The starting design is a 119-residue nanobody set against an EB domain-containing protein from Cucujiformia beetles.

Target sequence: MDYSILTLTFCLSITVCAQQLGKINDKCRTVQECGNFGYLCARNRTCQCLHPLYVPNKEGEECVGIIDQKCRYDSHCIEGAFCEGQKICKCKDYLYPNEDGLCSSHS

Starting nanobody: QVQLQESGGGLVQAGGSLRLSCAASGIINFDPFTAWYRQTPGKQRERIAIITETGKKFYVDSVKGRFTISRDDAKNTMYLQMNSLIPEDTAVYYCNLLDMDEDDTGDFWGRGTQVTVSS

Modelled complex:
Amino acid sequence: MDYSILTLTFCLSITVCAQQLGKINDKCRTVQECGNFGYLCARNRTCQCLHPLYVPNKEGEECVGIIDQKCRYDSHCIEGAFCEGQKICKCKDYLYPNEDGLCSSHS
Amino acid sequence: QVQLQESGGGLVQAGGSLRLSCAASGIINFDPFTAWYRQTPGKQRERIAIITETGKKFYVDSVKGRFTISRDDAKNTMYLQMNSLIPEDTAVYYCNLLDMDEDDTGDFWGRGTQVTVSS
């Protein structure tokens, strides 16, 4: 099969064409090919986190924001945080931000 | 459509100070992430200072205590105050604005300004 037929097949559905953006270490040419919040396209052409404001999640696959960073969903924020108003990472009620922007019980 | 213009670079003696400015023009949802980078010949561009939307500042160890990033939102201008300069600070300095948006993230760069520190 020619490339042209395969290209049409891959884009027959909006859902298929709206594939998720690049994760940590995925190849990129521009920042727009990486996740929407807290990614850079590093010079080695891989998606990396905007450290120290965004850091790898527990699995090391996606960038998550420390407190006060932009977000849309709770999964965009560090552990112990939620995305308040679909705009900004905040610590859950019984946790407080420390100097590193992480959520912890009282120091 | 967003344009960044650096100024304030030049030649300075070791121990001296410079203040770099980065003026932003165009219509932007002003991005909380703004940064200064520098590049010496033959090396990769490095990010040396960050200022967030809430004014929190981060620095690499080589400039911490000597450089201060700041922002004047009324003038749409970011600054880098560089004190106690040493010859190793000689580089082209770039400002960067990353406008994170769910639909259209923008990554904008200035043209750079040369800083040369003589011994």
């Amino acid at each position: 099969m020619d490339y042209s037929i395969l290209t049409l097949t891959f884009c027959l559905s909006i859902t298929v064409c709206a594939q998720q953006l690049g994760k940590i270490n995925d190849k990129c040419r521009t920042v727009q090919e990486c996740g929407n919040f807290g990614y850079l396209c590093a010079r080695n052409r891989t998606c990396q986190c905007l450290h120290p404001l965004y850091v790898p999640n527990k699995e090391g696959e996606e960038c998550v924001g420390i407190i006060d960073q932009k977000c849309r969903y709770d999964s965009h924020c560090i552990e112990g945080a939620f995305c308040e108003g679909q705009k900004i990472c905040k610590c859950k009620d019984y946790l407080y931000p420390n100097e590193d922007g992480l959520c912890s019980s009282h120091s | 459509q967003v344009q960044l213009q650096e100024s304030g670079g030049g030649l300075v003696q070791a121990g001296g100070s410079l203040r770099l400015s980065c003026a932003a023009s165009g219509i932007i949802n002003f991005d909380p992430f703004t940064a200064w980078y520098r590049q010496t010949p033959g090396k990769q561009r490095e990010r040396i200072a960050i200022i967030t939307e809430t004014g929190k500042k981060f620095y690499v160890d080589s400039v911490k205590g000597r450089f201060t990033i700041s922002r004047d939102d009324a003038k749409n201008t970011m600054y880098l105050q560089m004190n106690s300069l040493i010859p190793e600070d000689t580089a082209v300095y770039y400002c960067n604005l990353l406008d994170m948006d769910e639909d259209d993230t923008g990554d904008f760069w200035g043209r750079g300004t040369q800083v040369t520190v003589s011994s």

Residues are numbered sequentially along each chain, not by an antibody scheme. Nothing here is assayed: all structures and effects on binding are model predictions.

The binder's Phe33 in CDR1, with Thr52 and Phe58 in CDR2, gathers around the target's Leu53. CDR3 lies along the target's stretch from Val31 to Gly38, and its Glu102 forms a salt bridge with target Arg72. In the framework, Arg47 hydrogen-bonds to the backbone of target His51. Each round alters the best design so far, and its swaps carry forward only if the prediction improves.

## Round 1

What does I50L/T52S/E102I/T105K do? It is predicted to strengthen binding and becomes the best design so far. In CDR3, Lys105 keeps threonine's backbone hydrogen bond to target Gln32 and adds bonds to target Asn36 and the Cys34 backbone. That longer polar reach plausibly outweighs Ile102's loss of the salt bridge to target Arg72, though no swap is tested alone. The two CDR2 swaps change little.

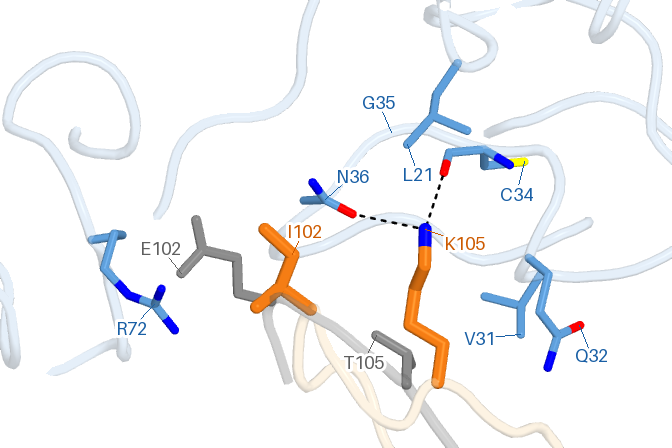
T105K and E102I near target Gln32, Cys34, Asn36 and Arg72, with old side chains gray, new ones orange and target residues blue. Dashes in these pictures mark polar contacts in a single prediction; the text counts only contacts that most of the models share.

## Round 2

How does S52R/F58L/L98I/I102L fare? Predicted binding is greatly reduced. The binder's Ser52, Phe58 and Leu98 normally rest on a hydrophobic patch made of target Leu40, Leu50, Pro52 and Leu53. A bulky, charged arginine may suit it poorly, but the model finds no reliable pose to show the cause.

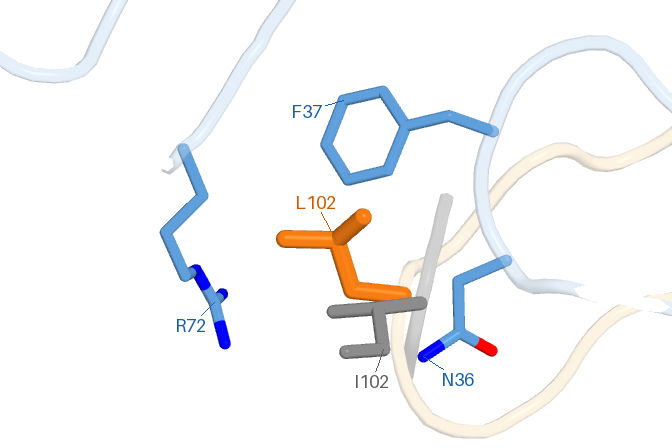
I102L near target Asn36, Phe37 and Arg72.

## Round 3

What comes of L98I/K105V? The pair is predicted to weaken binding, and the placement becomes uncertain. Valine cannot make the side-chain hydrogen bonds of the binder's Lys105, while isoleucine reshapes the CDR3 residue lying against target Leu40 and Leu50. Either could contribute.

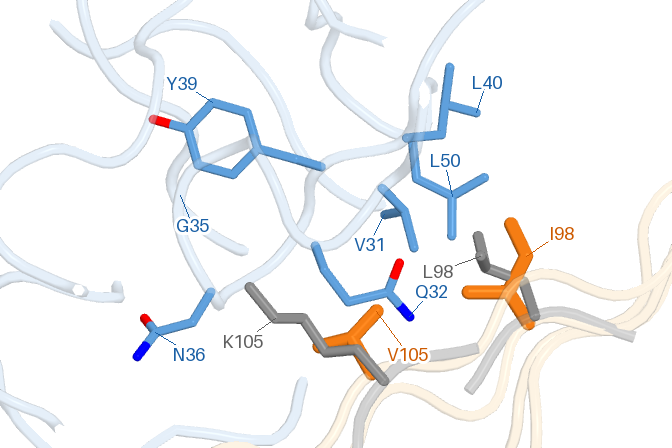
K105V and L98I near target Gln32, Asn36, Leu40 and Leu50.

## Round 4

And M100I/I102E, both in CDR3? These swaps are predicted to boost binding greatly, giving a new best design so far. Ile100 keeps methionine's packing on target Gly38, Tyr39 and Leu50, and adds backbone-to-backbone hydrogen bonds with target Phe37 and Gly38. Glu102 restores the salt bridge to target Arg72.

The binder's unchanged Asp101 also gains a backbone bond to target Phe37 and contact with target Lys70. Isoleucine favors an extended backbone, which may help the loop pair with the target, but the two swaps share the credit.

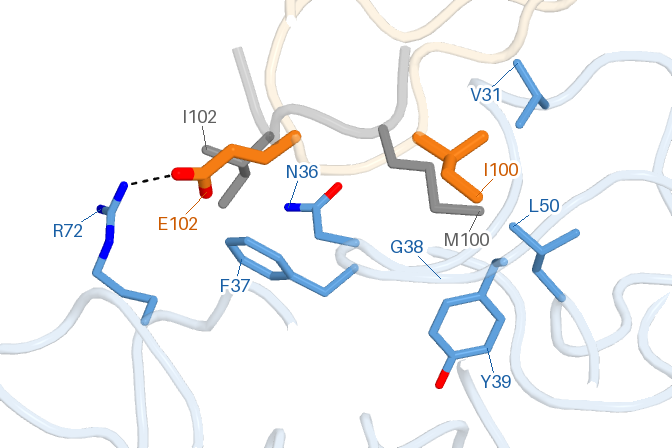
M100I and I102E near target Phe37, Gly38, Tyr39, Leu50 and Arg72.

## Round 5

What happens with K56R/K105I? Predicted binding drops sharply, with no dependable pose. CDR2's Lys56 only grazes target Glu99, whereas Lys105 by now bonds to target Gln32, Cys34, Gly35 and Asn36. Losing the amine at 105 seems the likelier cost.

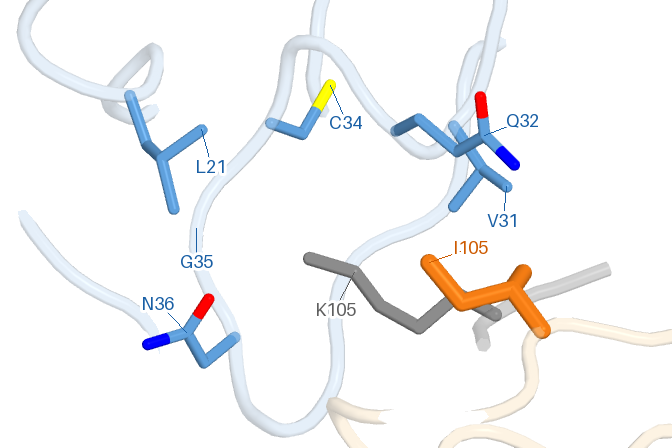
K105I near target Gln32, Cys34, Gly35 and Asn36.

## Round 6

Where does F33A/L98I/D101T/K105V lead? It is predicted to diminish binding severely, and the model cannot place the binder with confidence. The swaps remove the ring that covers target Leu50, Leu53 and Tyr54, the charge that pairs with target Lys70, and the amine at binder position 105. Their effects cannot be separated.

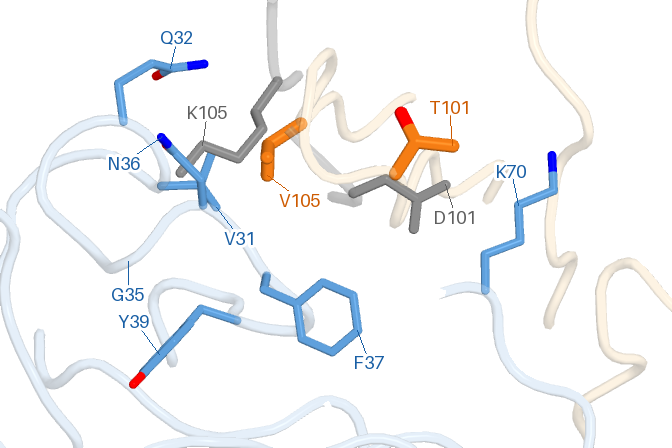
K105V and D101T near target Gln32, Asn36, Phe37 and Lys70.

## Round 7

What is the effect of D31E/L50F/I100V/K105R? Predicted binding is much reduced. The binder's Glu31 preserves a salt bridge to target Lys70, its Phe50 meets target Pro52, and Arg105 still bonds to the target's backbone. The smaller Val100, however, contacts target Tyr54 in place of isoleucine's partners, and binder residues 100 and 101 lose their backbone pairing. That may be the main cost.

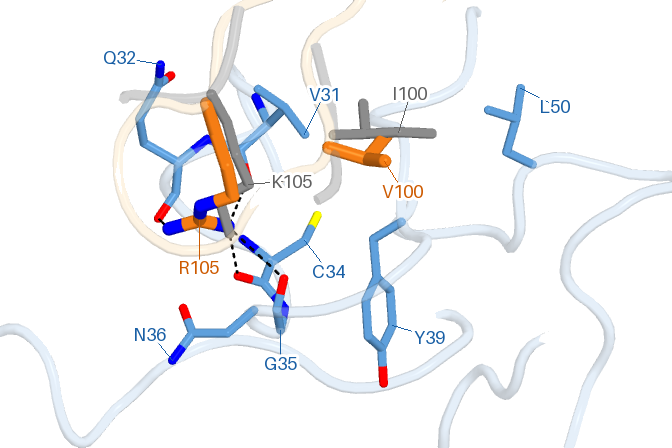
K105R and I100V near target Gln32, Cys34, Gly35, Tyr39 and Leu50.

## Round 8

How about S52T/F58I/E102T/G106Q? The set is predicted to weaken binding substantially. Thr102 cannot form a salt bridge with target Arg72, although the binder's Asp103 picks one up. Ile58 keeps target Pro52 but misses Leu53, and binder Asp101 loses its backbone bond. Contacts at binder positions 52 and 106 hardly change, so the other two swaps look more responsible.

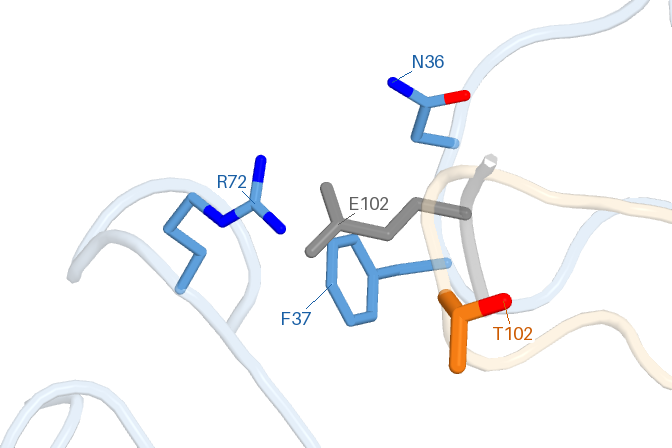
E102T near target Asn36, Phe37 and Arg72.

## Round 9

What follows from L50I/K56R in CDR2? Predicted binding is reduced. Locally, contacts increase: the binder's Ile50 settles on target Leu50 and Leu53, and Arg56 gains a salt bridge to target Asp68 and a bond to the backbone of target Glu99. Yet CDR3 loses hydrogen bonds to target Gly35, Phe37 and Gly38, which apparently matter more.

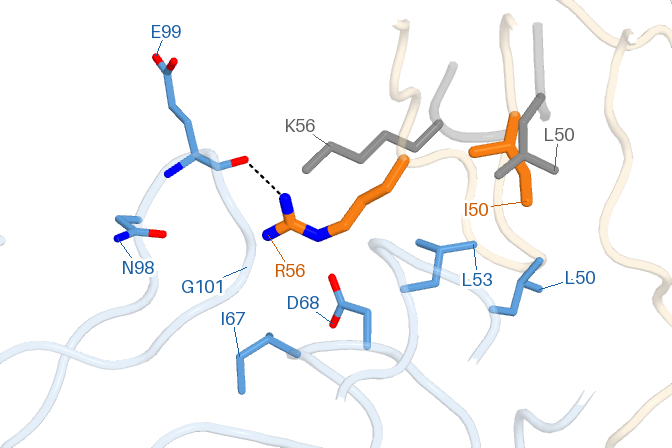
K56R and L50I near target Leu50, Leu53, Asp68 and Glu99.

## Round 10

What about L50I/D104G? A large loss of binding is predicted. The binder's Ile50 meets target Leu50, and neither residue at 104 makes a lasting contact. Even so, binder Ile100 and Asp101 each lose a backbone bond. Glycine may loosen CDR3, though L50I accompanies similar losses in round 9.

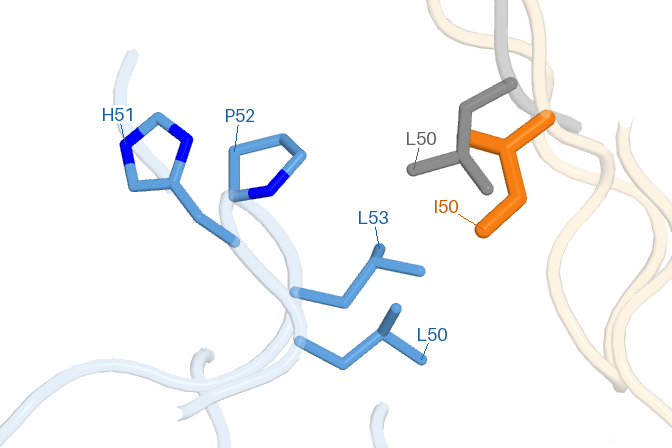
L50I near target Leu50, His51, Pro52 and Leu53.

## Round 11

How does K56R/L98I turn out? It is predicted to diminish binding markedly. Arg56 only brushes target Ile66, Ile67 and Glu99, while Ile98 nearly loses leucine's contact with target Leu50. CDR3's backbone bonds to target Phe37 and Gly38 all disappear, perhaps because branching close to the backbone at 98 displaces the loop.

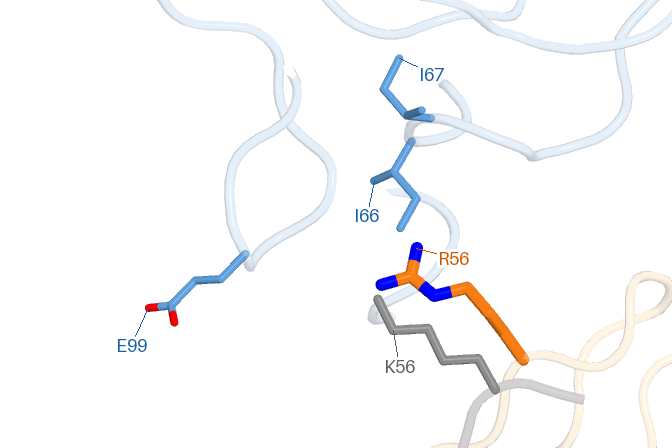
K56R near target Ile66, Ile67 and Glu99.

## Round 12

What does D103Q/D107E change? Predicted binding falls steeply. Binder position 103 has no persistent contact before or after, and 107 just skims target Val31, so their own contacts do not explain it. The binder's Ile100 loses both backbone bonds and its packing on target Leu50, suggesting an indirect effect on CDR3's shape.

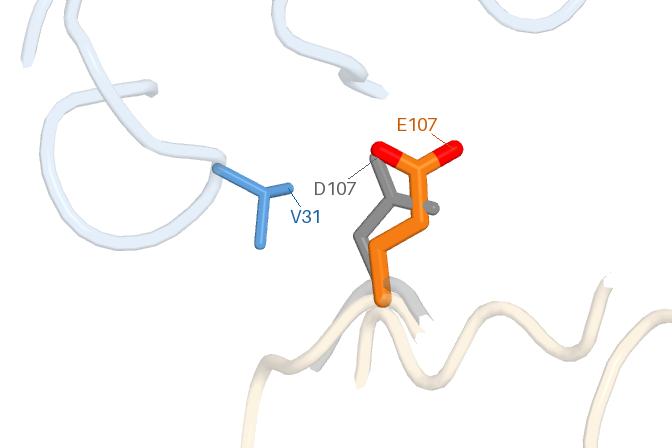
D107E near target Val31.

## Round 13

What results from F33A/L98I/D104G/K105L? These swaps are predicted to weaken binding greatly, leaving no trustworthy pose. Leucine, like valine and isoleucine, offers no side-chain donor at binder position 105, and Ala33 is probably too small to cover the target's leucines. No single cause stands out.

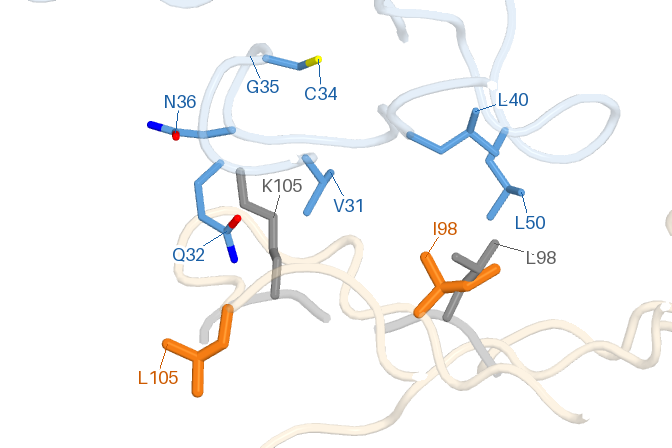
K105L and L98I near target Gln32, Asn36, Leu40 and Leu50.

## Round 14

And K105I/D107E? Predicted binding is far lower, and the binder's position is unresolved. Isoleucine presumably leaves the target's Cys34, Gly35 and Asn36 without lysine's hydrogen bonds. D107E also appears in round 12, so it may share the blame.

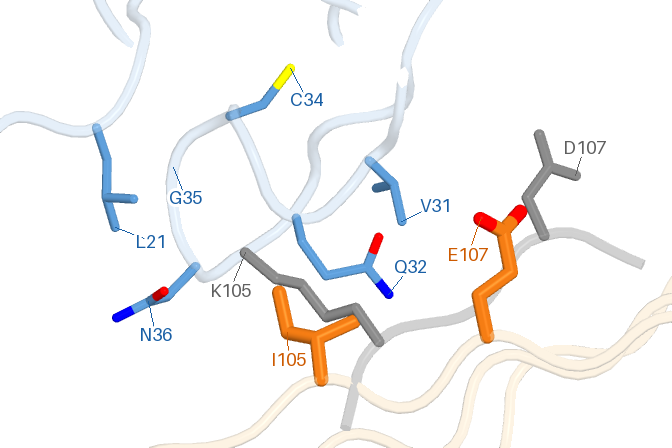
K105I and D107E near target Val31, Cys34, Gly35 and Asn36.

## Round 15

What comes of I28A/F33A/K56R/D101T? The combination is predicted to diminish binding, and the pose shifts. The binder's Ala33 keeps only a faint touch on target Leu53, and Thr101 gives up aspartate's contacts with target Phe37 and Lys70. Arg56 pairs with target Asp68, seemingly too little to compensate. Binder position 28 stays clear of the target.

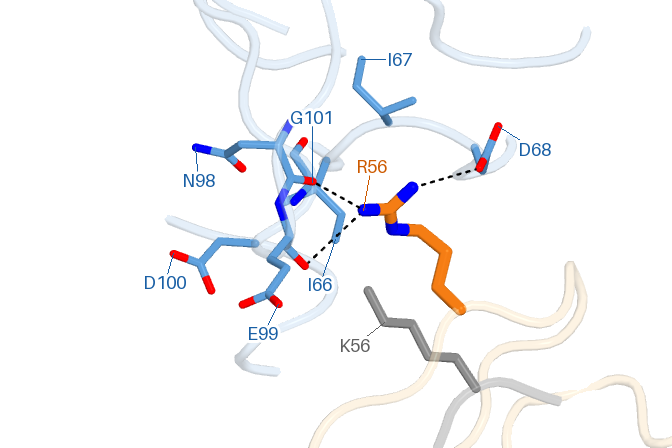
K56R near target Asp68 and Glu99.

## Round 16

How does S52Y/L98R/D101M/G106A do? Predicted binding is heavily reduced, and the binder moves. Tyr52 gains broad contact with target Leu50 through Tyr54, but binder Phe33 and Phe58 both leave target Leu53, possibly crowded out. Arg98 gives up the packing on target Leu50, and Ala106 makes no steady contact. Met101 lies against target Lys70 without aspartate's salt bridge or backbone bond.

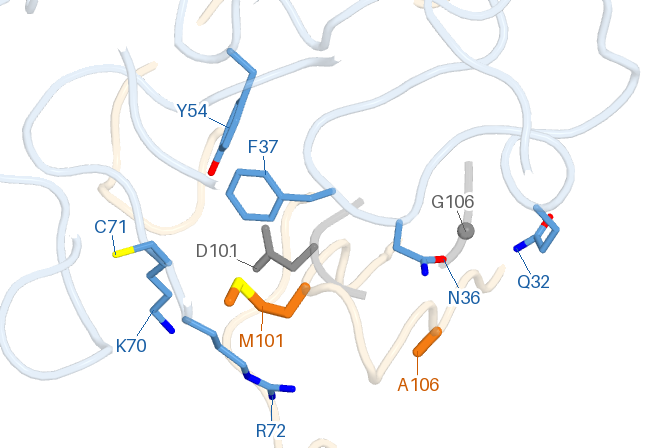
D101M and G106A near target Gln32, Phe37, Lys70 and Arg72.

## Round 17

What happens with L50I/D107E? The pair is predicted to weaken binding considerably. The binder's Ile50 contacts target Leu50 and Leu53, while Glu107 drifts from target Val31. Binder Asp101 loses its backbone bond to target Phe37 and its salt bridge to Lys70. Added CDR2 contact again seems a poor exchange for CDR3's hold.

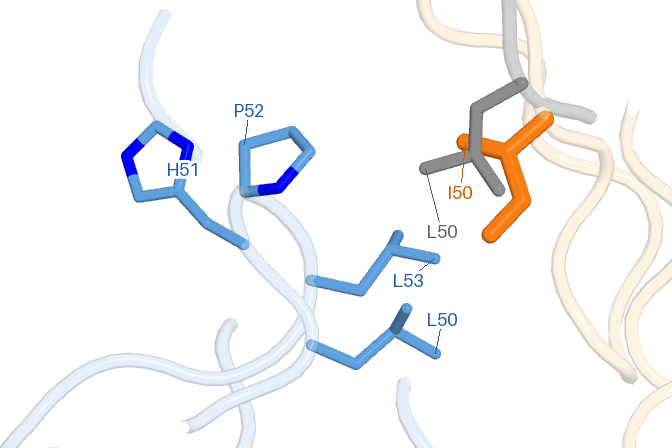
L50I near target Leu50, Pro52 and Leu53.

## Round 18

What is the effect of D101T/K105I? Predicted binding is greatly diminished, and no convincing pose emerges. Threonine lacks the charge to pair with target Lys70, and isoleucine lacks the amine that reaches target Asn36, so CDR3 probably loses two anchors together.

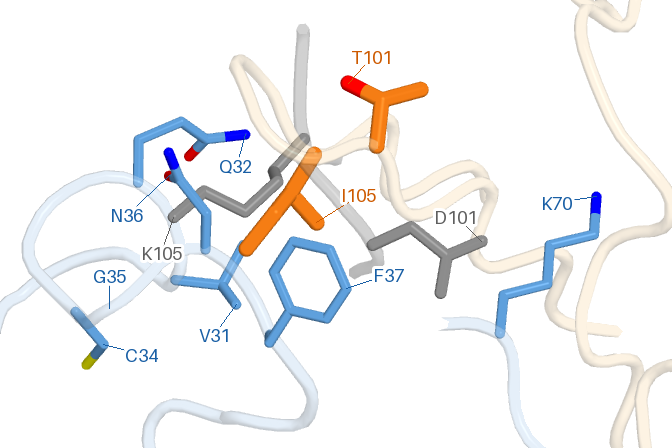
K105I and D101T near target Cys34, Asn36, Phe37 and Lys70.

## What the target wants

The best design overall comes from round 4. It carries I50L/T52S/M100I/T105K relative to the start, with Glu102 restored. Its predicted binding is much improved, and the model is moderately confident in the interface.

Final nanobody: QVQLQESGGGLVQAGGSLRLSCAASGIINFDPFTAWYRQTPGKQRERIALISETGKKFYVDSVKGRFTISRDDAKNTMYLQMNSLIPEDTAVYYCNLLDIDEDDKGDFWGRGTQVTVSS

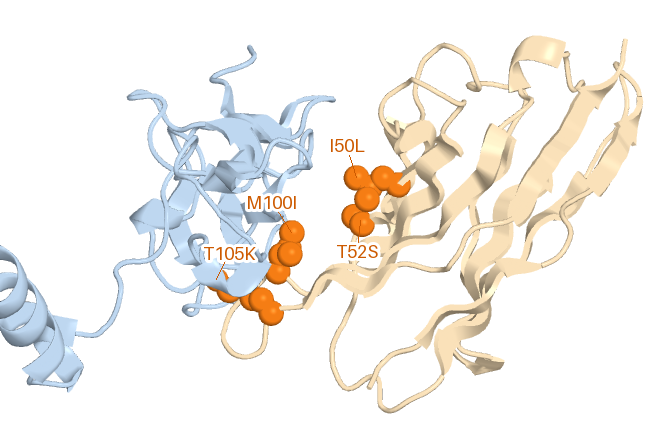
The whole final complex, with the target pale blue, the binder pale orange and side chains that differ from the start as orange spheres.

The predictions favor a CDR3 whose backbone pairs with target Phe37 and Gly38, with isoleucine at binder position 100. Beside it they favor the acidic Asp101 and Glu102, facing target Lys70 and Arg72. Binder position 105 suits a long hydrogen-bond donor such as lysine, reaching target Cys34, Gly35 and Asn36. The target's hydrophobic patch around Leu50, Pro52 and Leu53 suits the binder's aromatic Phe33 and Phe58, its Leu98 and a small residue at 52.

Since swaps always come in groups, these preferences are inferences. The predictions argue against hydrophobic side chains at binder position 105, replacing Leu98 or Asp101, and gaining CDR2 contacts at the expense of CDR3's backbone bonds. They also advise caution with the binder's Asp103, Asp104 and Asp107, which make little contact but may help hold the loop in shape.